# Redesigning a minibinder against a Paenibacillus YmaF family protein

The surface this binder covered on its target, a YmaF family protein from Paenibacillus, consisted of an exposed β-strand, the strands around it and several loops, dotted with aromatic and aliphatic side chains. The 69-residue binder met it with two strands and two helices. Every structure and every verdict on binding here was computed, not measured.

Target sequence: MKIPVTGFIIDSGEDDSLHSHKLFITSWDGSSRQTHIHSISGMTTVNDGHDHQYVNWTAPAPTGVPHTHNYRTVTFVSQGHTHTIQGTTGPAIALPNGGHYHVFEGVTTVDGRNPHSHGYSGRTGVDVSSM

Starting binder: QHLRFTFITPEGSYMIDANDPKYKKDAEELLKVIDKLEKKYGPDALEKAPEKALEKFLKIVQKLLKKIQ

The binder's first strand paired with the target backbone from Thr6 to Asp11, and its second lay by target Asn56 and Trp57. Binder Phe5, Phe7, Leu30, Ile34 and Phe57 surrounded target Phe8. Each variant was compared with the reference, the best design up to that point. Residues below belong to the binder unless marked as the target's.

1. Leu3→Tyr/Thr6→Asn left predicted affinity about the same. Tyr3 kept leucine's contact with target Ile10 and reached target Ser12, while Asn6 preserved the strand pairing and hydrogen-bonded to target Asp11. Ser13 lost its bonds to the target backbone, which may have offset these additions.

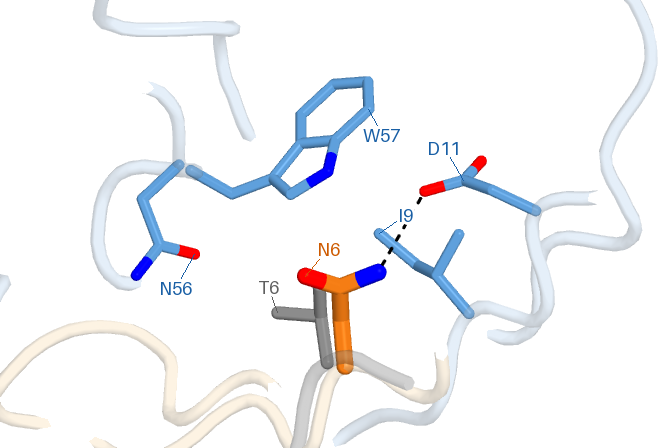
Thr6→Asn beside target Ile9, Asp11 and Trp57, with the old side chain gray, the new one orange and target residues blue. Dashes in these pictures mark polar contacts in a single prediction; the description keeps to bonds found in a majority of the models.

2. Phe57→Val/Leu58→Val was a predicted loss, and the variant could not be placed reliably on the target. In the second helix, Phe57 had rested against target Phe8, while Leu58 only grazed the surface. Valine is smaller and a poorer helix former, so both packing and fold may have suffered.

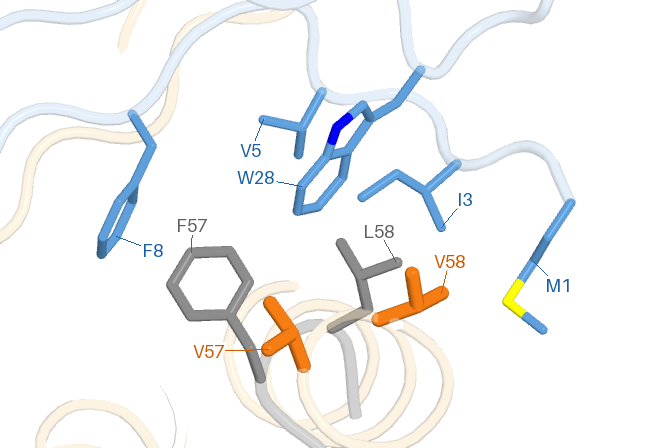
Phe57→Val and Leu58→Val near target Ile3, Val5 and Phe8.

3. Gln1→Glu/Leu46→Trp was predicted to bind more weakly, with no dependable binding geometry. Gln1 had been peripheral, but loop residue Leu46 had leaned on target Phe24, where a bulky indole might fit poorly.

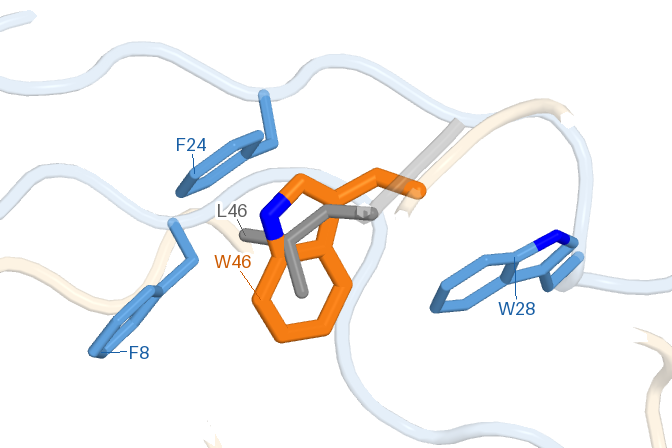
Leu46→Trp with target Phe8, Phe24 and Trp28.

4. Leu31→Ile/Glu47→Met was computed to be neutral. Position 31, in the first helix, gave up a marginal contact with target Ile10. Met47 lay against target Phe24 as glutamate had, suggesting that this loop contact did not require a charge.

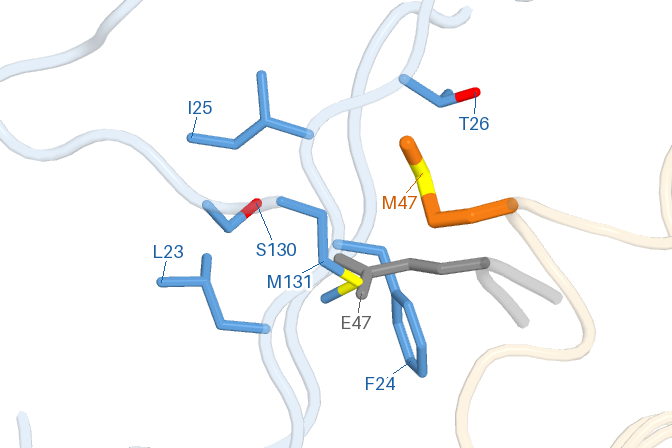
Glu47→Met near target Phe24, Thr26 and Ser130.

5. With Thr9→Asp/Glu38→Asp, predicted affinity held steady. Asp9, at the end of the first strand, replaced glancing contacts with a salt bridge to target Arg72, and Asp38 kept the one to target Lys22. Exposed ion pairs often yield little, because water already solvates both partners well.

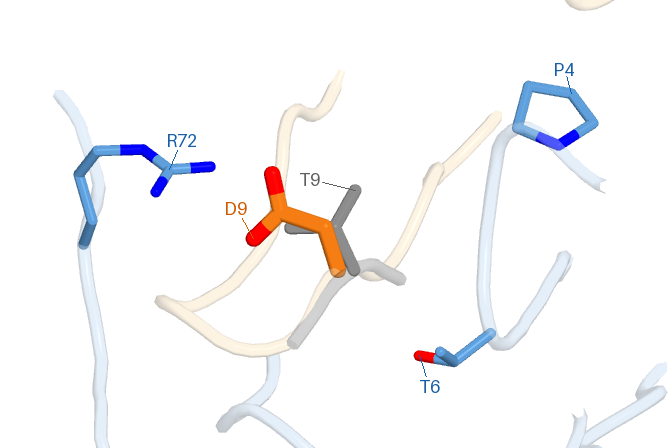
Thr9→Asp with target Pro4, Thr6 and Arg72.

6. Leu3→Arg/Ile8→Met made no appreciable difference to predicted binding. Arg3 lost leucine's packing against target Ile10. Met8 occupied isoleucine's pocket among target Gly7, Ile9, Ile37 and Pro60 and also reached target Trp57, so a flexible nonpolar chain appeared to fit there.

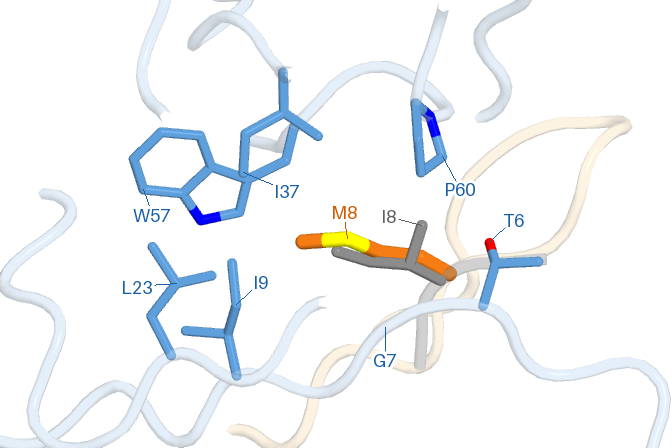
Ile8→Met among target Ile9, Ile37, Trp57 and Pro60.

7. Predicted affinity fell with Phe57→Tyr/Val61→Ile, and the modelled complex became uncertain. The original helix residues had contacted target Phe8 and Val5, respectively. An added hydroxyl and one more carbon are small changes, which suggests that this nonpolar face had little tolerance for polarity or bulk.

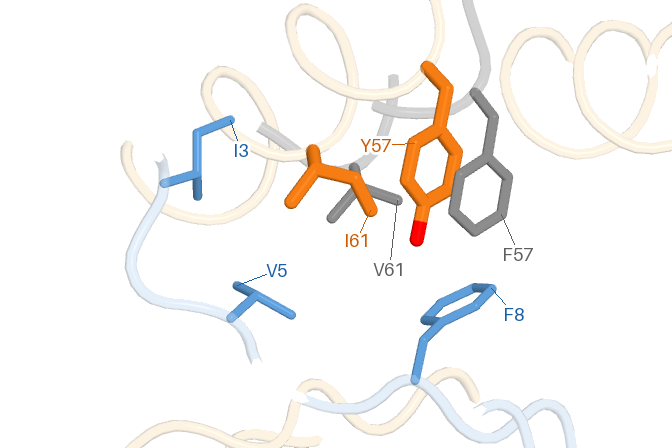
Phe57→Tyr and Val61→Ile near target Ile3, Val5 and Phe8.

8. Ile8→Ala/Leu65→Tyr produced a large predicted gain and became the reference. Ala8 kept the strand pairing but no longer reached target Ile9 or Ile37. Near the end of the second helix, Tyr65 covered target Pro4 and Val5, where leucine had met only the proline, and Thr9 settled against the same pair. Broader coverage of this loop by an aromatic ring was a plausible cause, although the two substitutions were not separated.

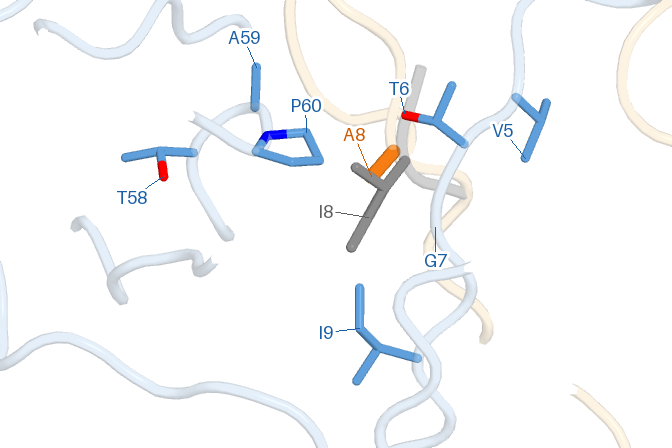
Ile8→Ala with target Gly7, Ile9 and Pro60.

9. Met15→Gln/Leu46→Ile was computed to be unfavorable. Gln15 kept methionine's packing against target Asn56 and added hydrogen bonds to it and to the backbone of target Val55. Ile46 still touched target Phe24. These local contacts did not explain the loss, though Arg4 shed its bonds to the backbone of target Glu14 and Ser17.

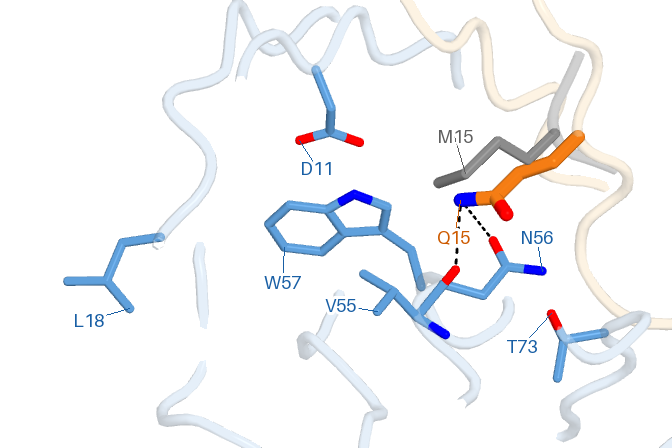
Met15→Gln beside target Val55, Asn56 and Trp57.

10. Ile34→Trp/Leu46→Met was predicted to bind far more weakly. Position 34, in the first helix, switched from target Phe8 to target Phe24, while position 46 moved from that ring to target Thr26. The tryptophan may have displaced its neighbor, disturbing the packing around both target aromatics.

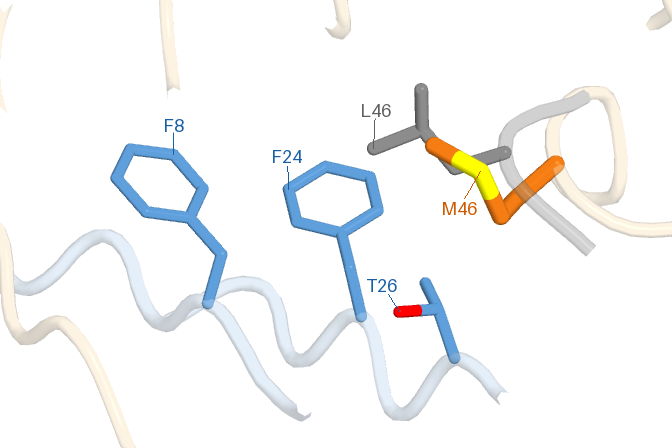
Leu46→Met with target Phe8, Phe24 and Thr26.

11. Predicted affinity fell sharply with Ala8→Phe/Glu11→Val. Phe8 touched much more than alanine had, including target Ile9, Ile37 and Trp57, while loop position 11 stayed at the fringe. Ile34, however, lost contact with target Phe8, and Ser13 its bond to target Thr58. The new ring may have wedged the surfaces apart.

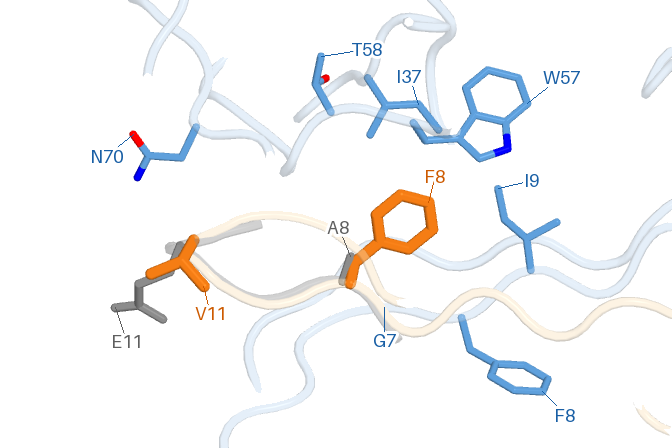
Ala8→Phe and Glu11→Val near target Ile9, Ile37, Trp57 and Asn70.

12. Ala8→Trp/Met15→Thr was a large predicted loss. Trp8 spread across the same pocket and along target Trp57 to Pro60, and Thr6 lost its packing against that target tryptophan. Thr15 exchanged packing for a hydrogen bond at target Asn56. Crowding by an aromatic at position 8 was again a reasonable inference.

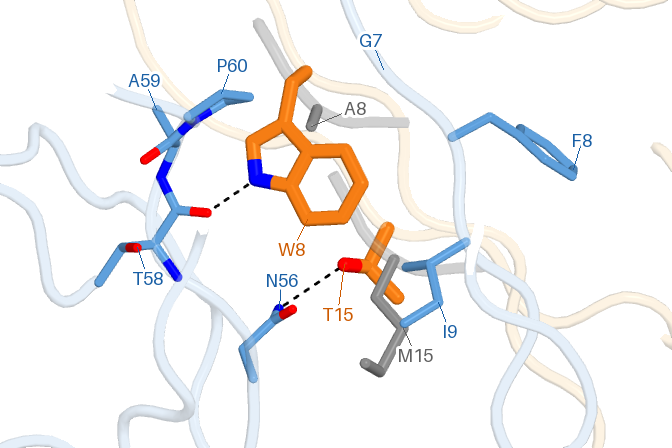
Ala8→Trp and Met15→Thr with target Gly7, Ile9, Asn56 and Pro60.

13. Leu58→Met/Gln62→Lys left computed binding essentially unchanged. These second-helix positions kept their respective contacts with target Trp28 and Ile3, and both picked up target Met1. Chain ends are often mobile, so touching one may have been worth little.

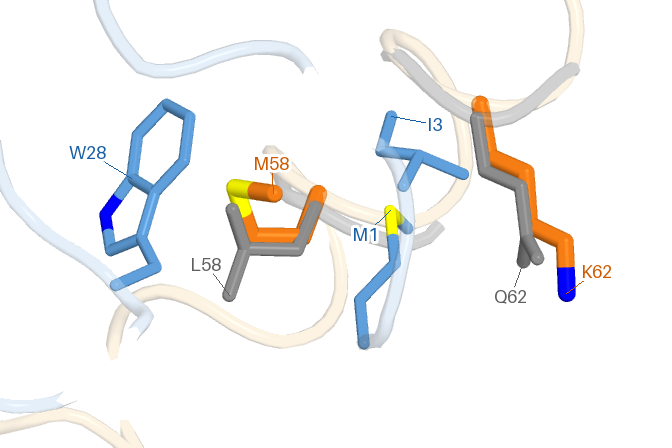
Leu58→Met and Gln62→Lys beside target Met1, Ile3 and Trp28.

14. Leu3→Tyr/Leu46→Ser lowered predicted affinity. Tyr3 added target Ile10 to the existing contact with target Ser12. Ser46 stayed against target Phe24, but Ile34 slipped off target Phe8. Since Tyr3 had appeared in a neutral variant, the likelier cause was serine, a small, polar partner for an aromatic ring.

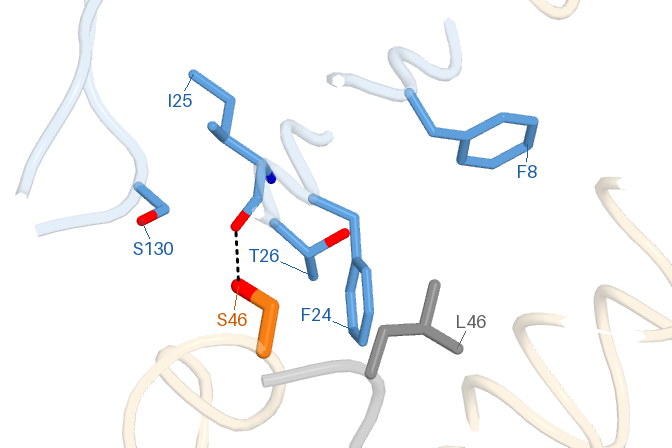
Leu46→Ser near target Phe8, Phe24 and Thr26.

15. For Leu58→Phe/Tyr65→Leu, the result was a predicted loss. Phe58 extended beyond target Trp28 to target Met1, Ile3 and Pro4. Leu65 let go of target Val5, and Thr9 lost the loop contacts that had arrived in variant 8. This was consistent with a useful role for Tyr65, though Phe58 could also have interfered.

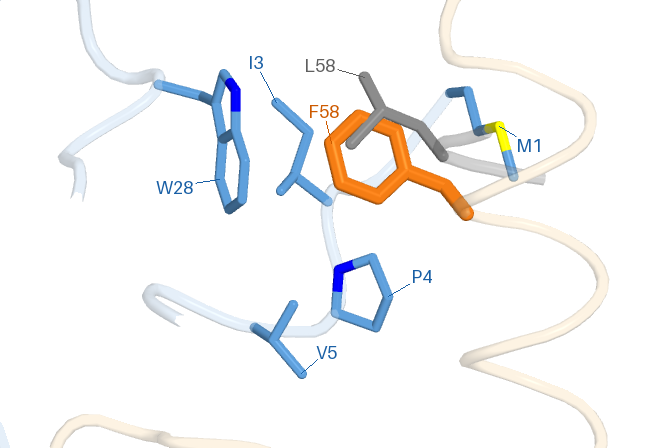
Leu58→Phe among target Met1, Ile3, Pro4 and Trp28.

16. Ser13→Gly/Met15→Gln was predicted to bind more tightly and became the reference. Serine had used its hydroxyl to bond to the backbone of target Trp57 and Thr58, whereas Gly13 paired directly, backbone to backbone, with that tryptophan. Gln15 again hydrogen-bonded to target Val55 and Asn56. Removing a side chain may have let the second strand sit closer. Gln15 had also been part of a predicted loss, so its bonds alone did not guarantee a gain.

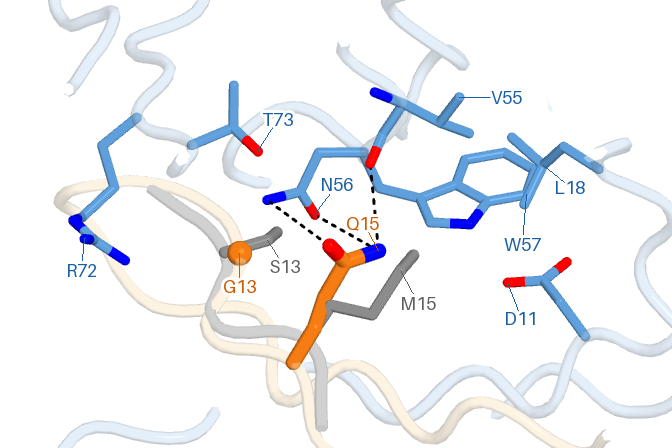
Ser13→Gly and Met15→Gln with target Val55, Asn56, Trp57 and Arg72.

17. Arg4→Ile/Glu38→Asp was computed to be strongly unfavorable. Ile4 kept the backbone bond to target Asp11, and Asp38 the salt bridge to target Lys22, but Ala8, Thr9 and Pro10 lost contacts farther along the chain. Asp38 had been tolerated earlier, which pointed toward position 4. Arginine's charge may have suited the acidic target Asp11 and Asp16, although its direct contacts did not establish this.

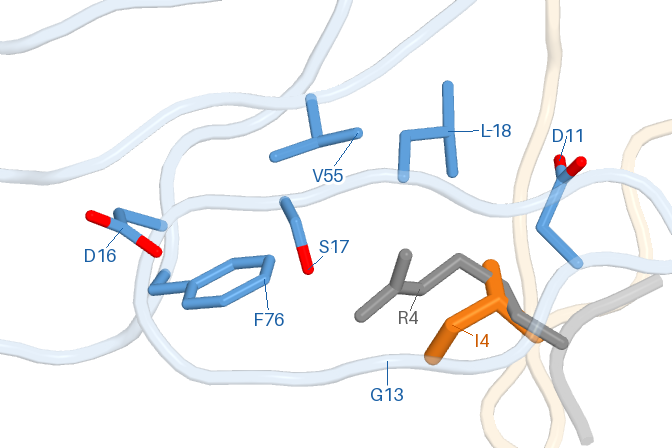
Arg4→Ile near target Asp11, Asp16, Ser17 and Phe76.

18. Arg4→Gln/Leu46→Ala brought a steep fall in predicted affinity, and no trustworthy model of the complex emerged. The variant removed a positive charge near target Asp11 and most of the side chain that had covered target Phe24. Either could have mattered.

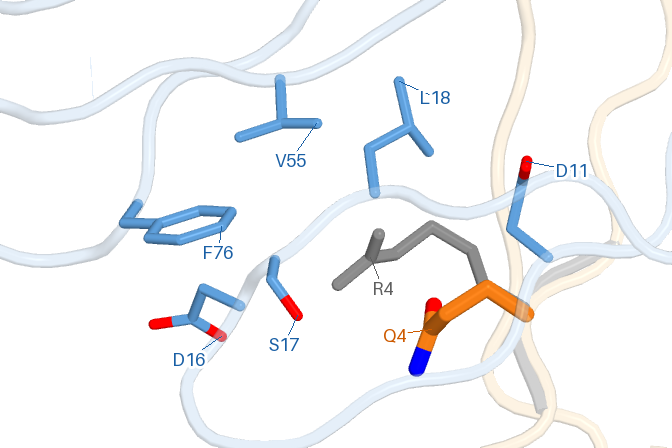
Arg4→Gln, with the variant overlaid on the reference pose, near target Asp11, Asp16 and Ser17.

19. Predicted affinity rose with Ala8→Ile/Pro50→Asn, which became the reference. Ile8 kept alanine's contacts and added target Ile9, Ile37 and Trp57, while loop position 50 had no consistent target contact before or after. Refilling the pocket was the simplest explanation, though an indirect effect of Asn50 remained possible. It also suggested that the gain in variant 8 owed more to Tyr65 than to Ala8.

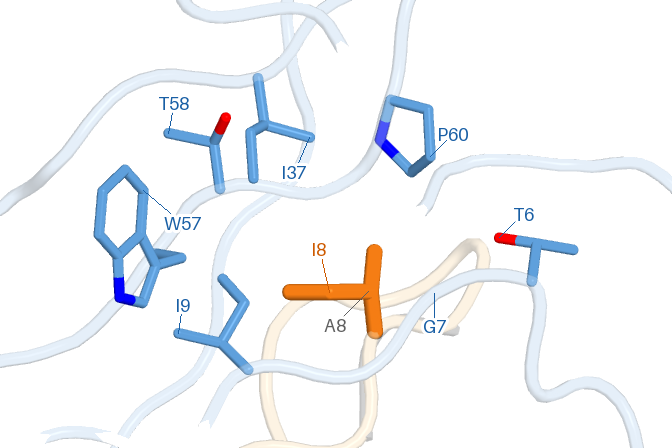
Ala8→Ile among target Ile9, Ile37, Trp57 and Pro60.

Variant 19 was the best design overall, with a confidently modelled interface and a large predicted gain over the start. It carried Ser13→Gly/Met15→Gln/Pro50→Asn/Leu65→Tyr, with position 8 back at its original isoleucine.

Final binder: QHLRFTFITPEGGYQIDANDPKYKKDAEELLKVIDKLEKKYGPDALEKANEKALEKFLKIVQKLYKKIQ

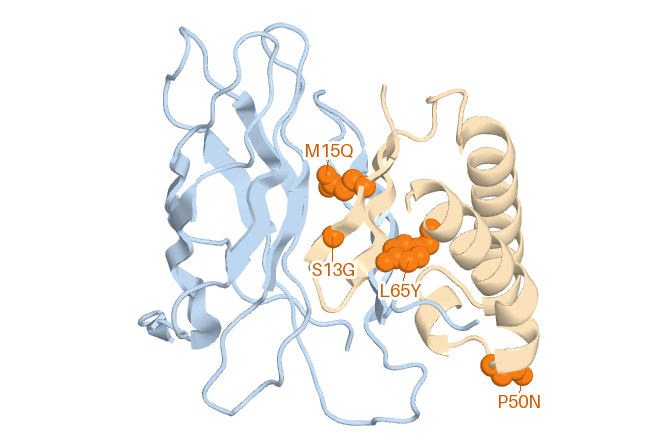
The final complex, with the target pale blue, the binder pale orange and side chains that differ from the start as orange spheres.

Against this target, the predictions favored a binder that paired its first strand with the target backbone and placed a medium-sized aliphatic residue, such as Ile8, in the pocket by target Ile37 and Pro60. On the second strand they favored Gly13 together with Gln15, hydrogen-bonding along target Val55 to Trp57. Nonpolar packing carried much of the rest: Phe5, Phe7, Leu30, Ile34 and Phe57 around target Phe8, Leu46 against target Phe24, and Val61 and the aromatic Tyr65 over the target's N-terminal loop.

The predictions disfavored variants that put an aromatic at position 8 or tryptophan at 34, or that replaced Arg4, Leu46 or Phe57, although each of these changes came with a second substitution. Extra contacts at the rim, or a larger side chain that simply touched more of the target, did not reliably raise predicted affinity.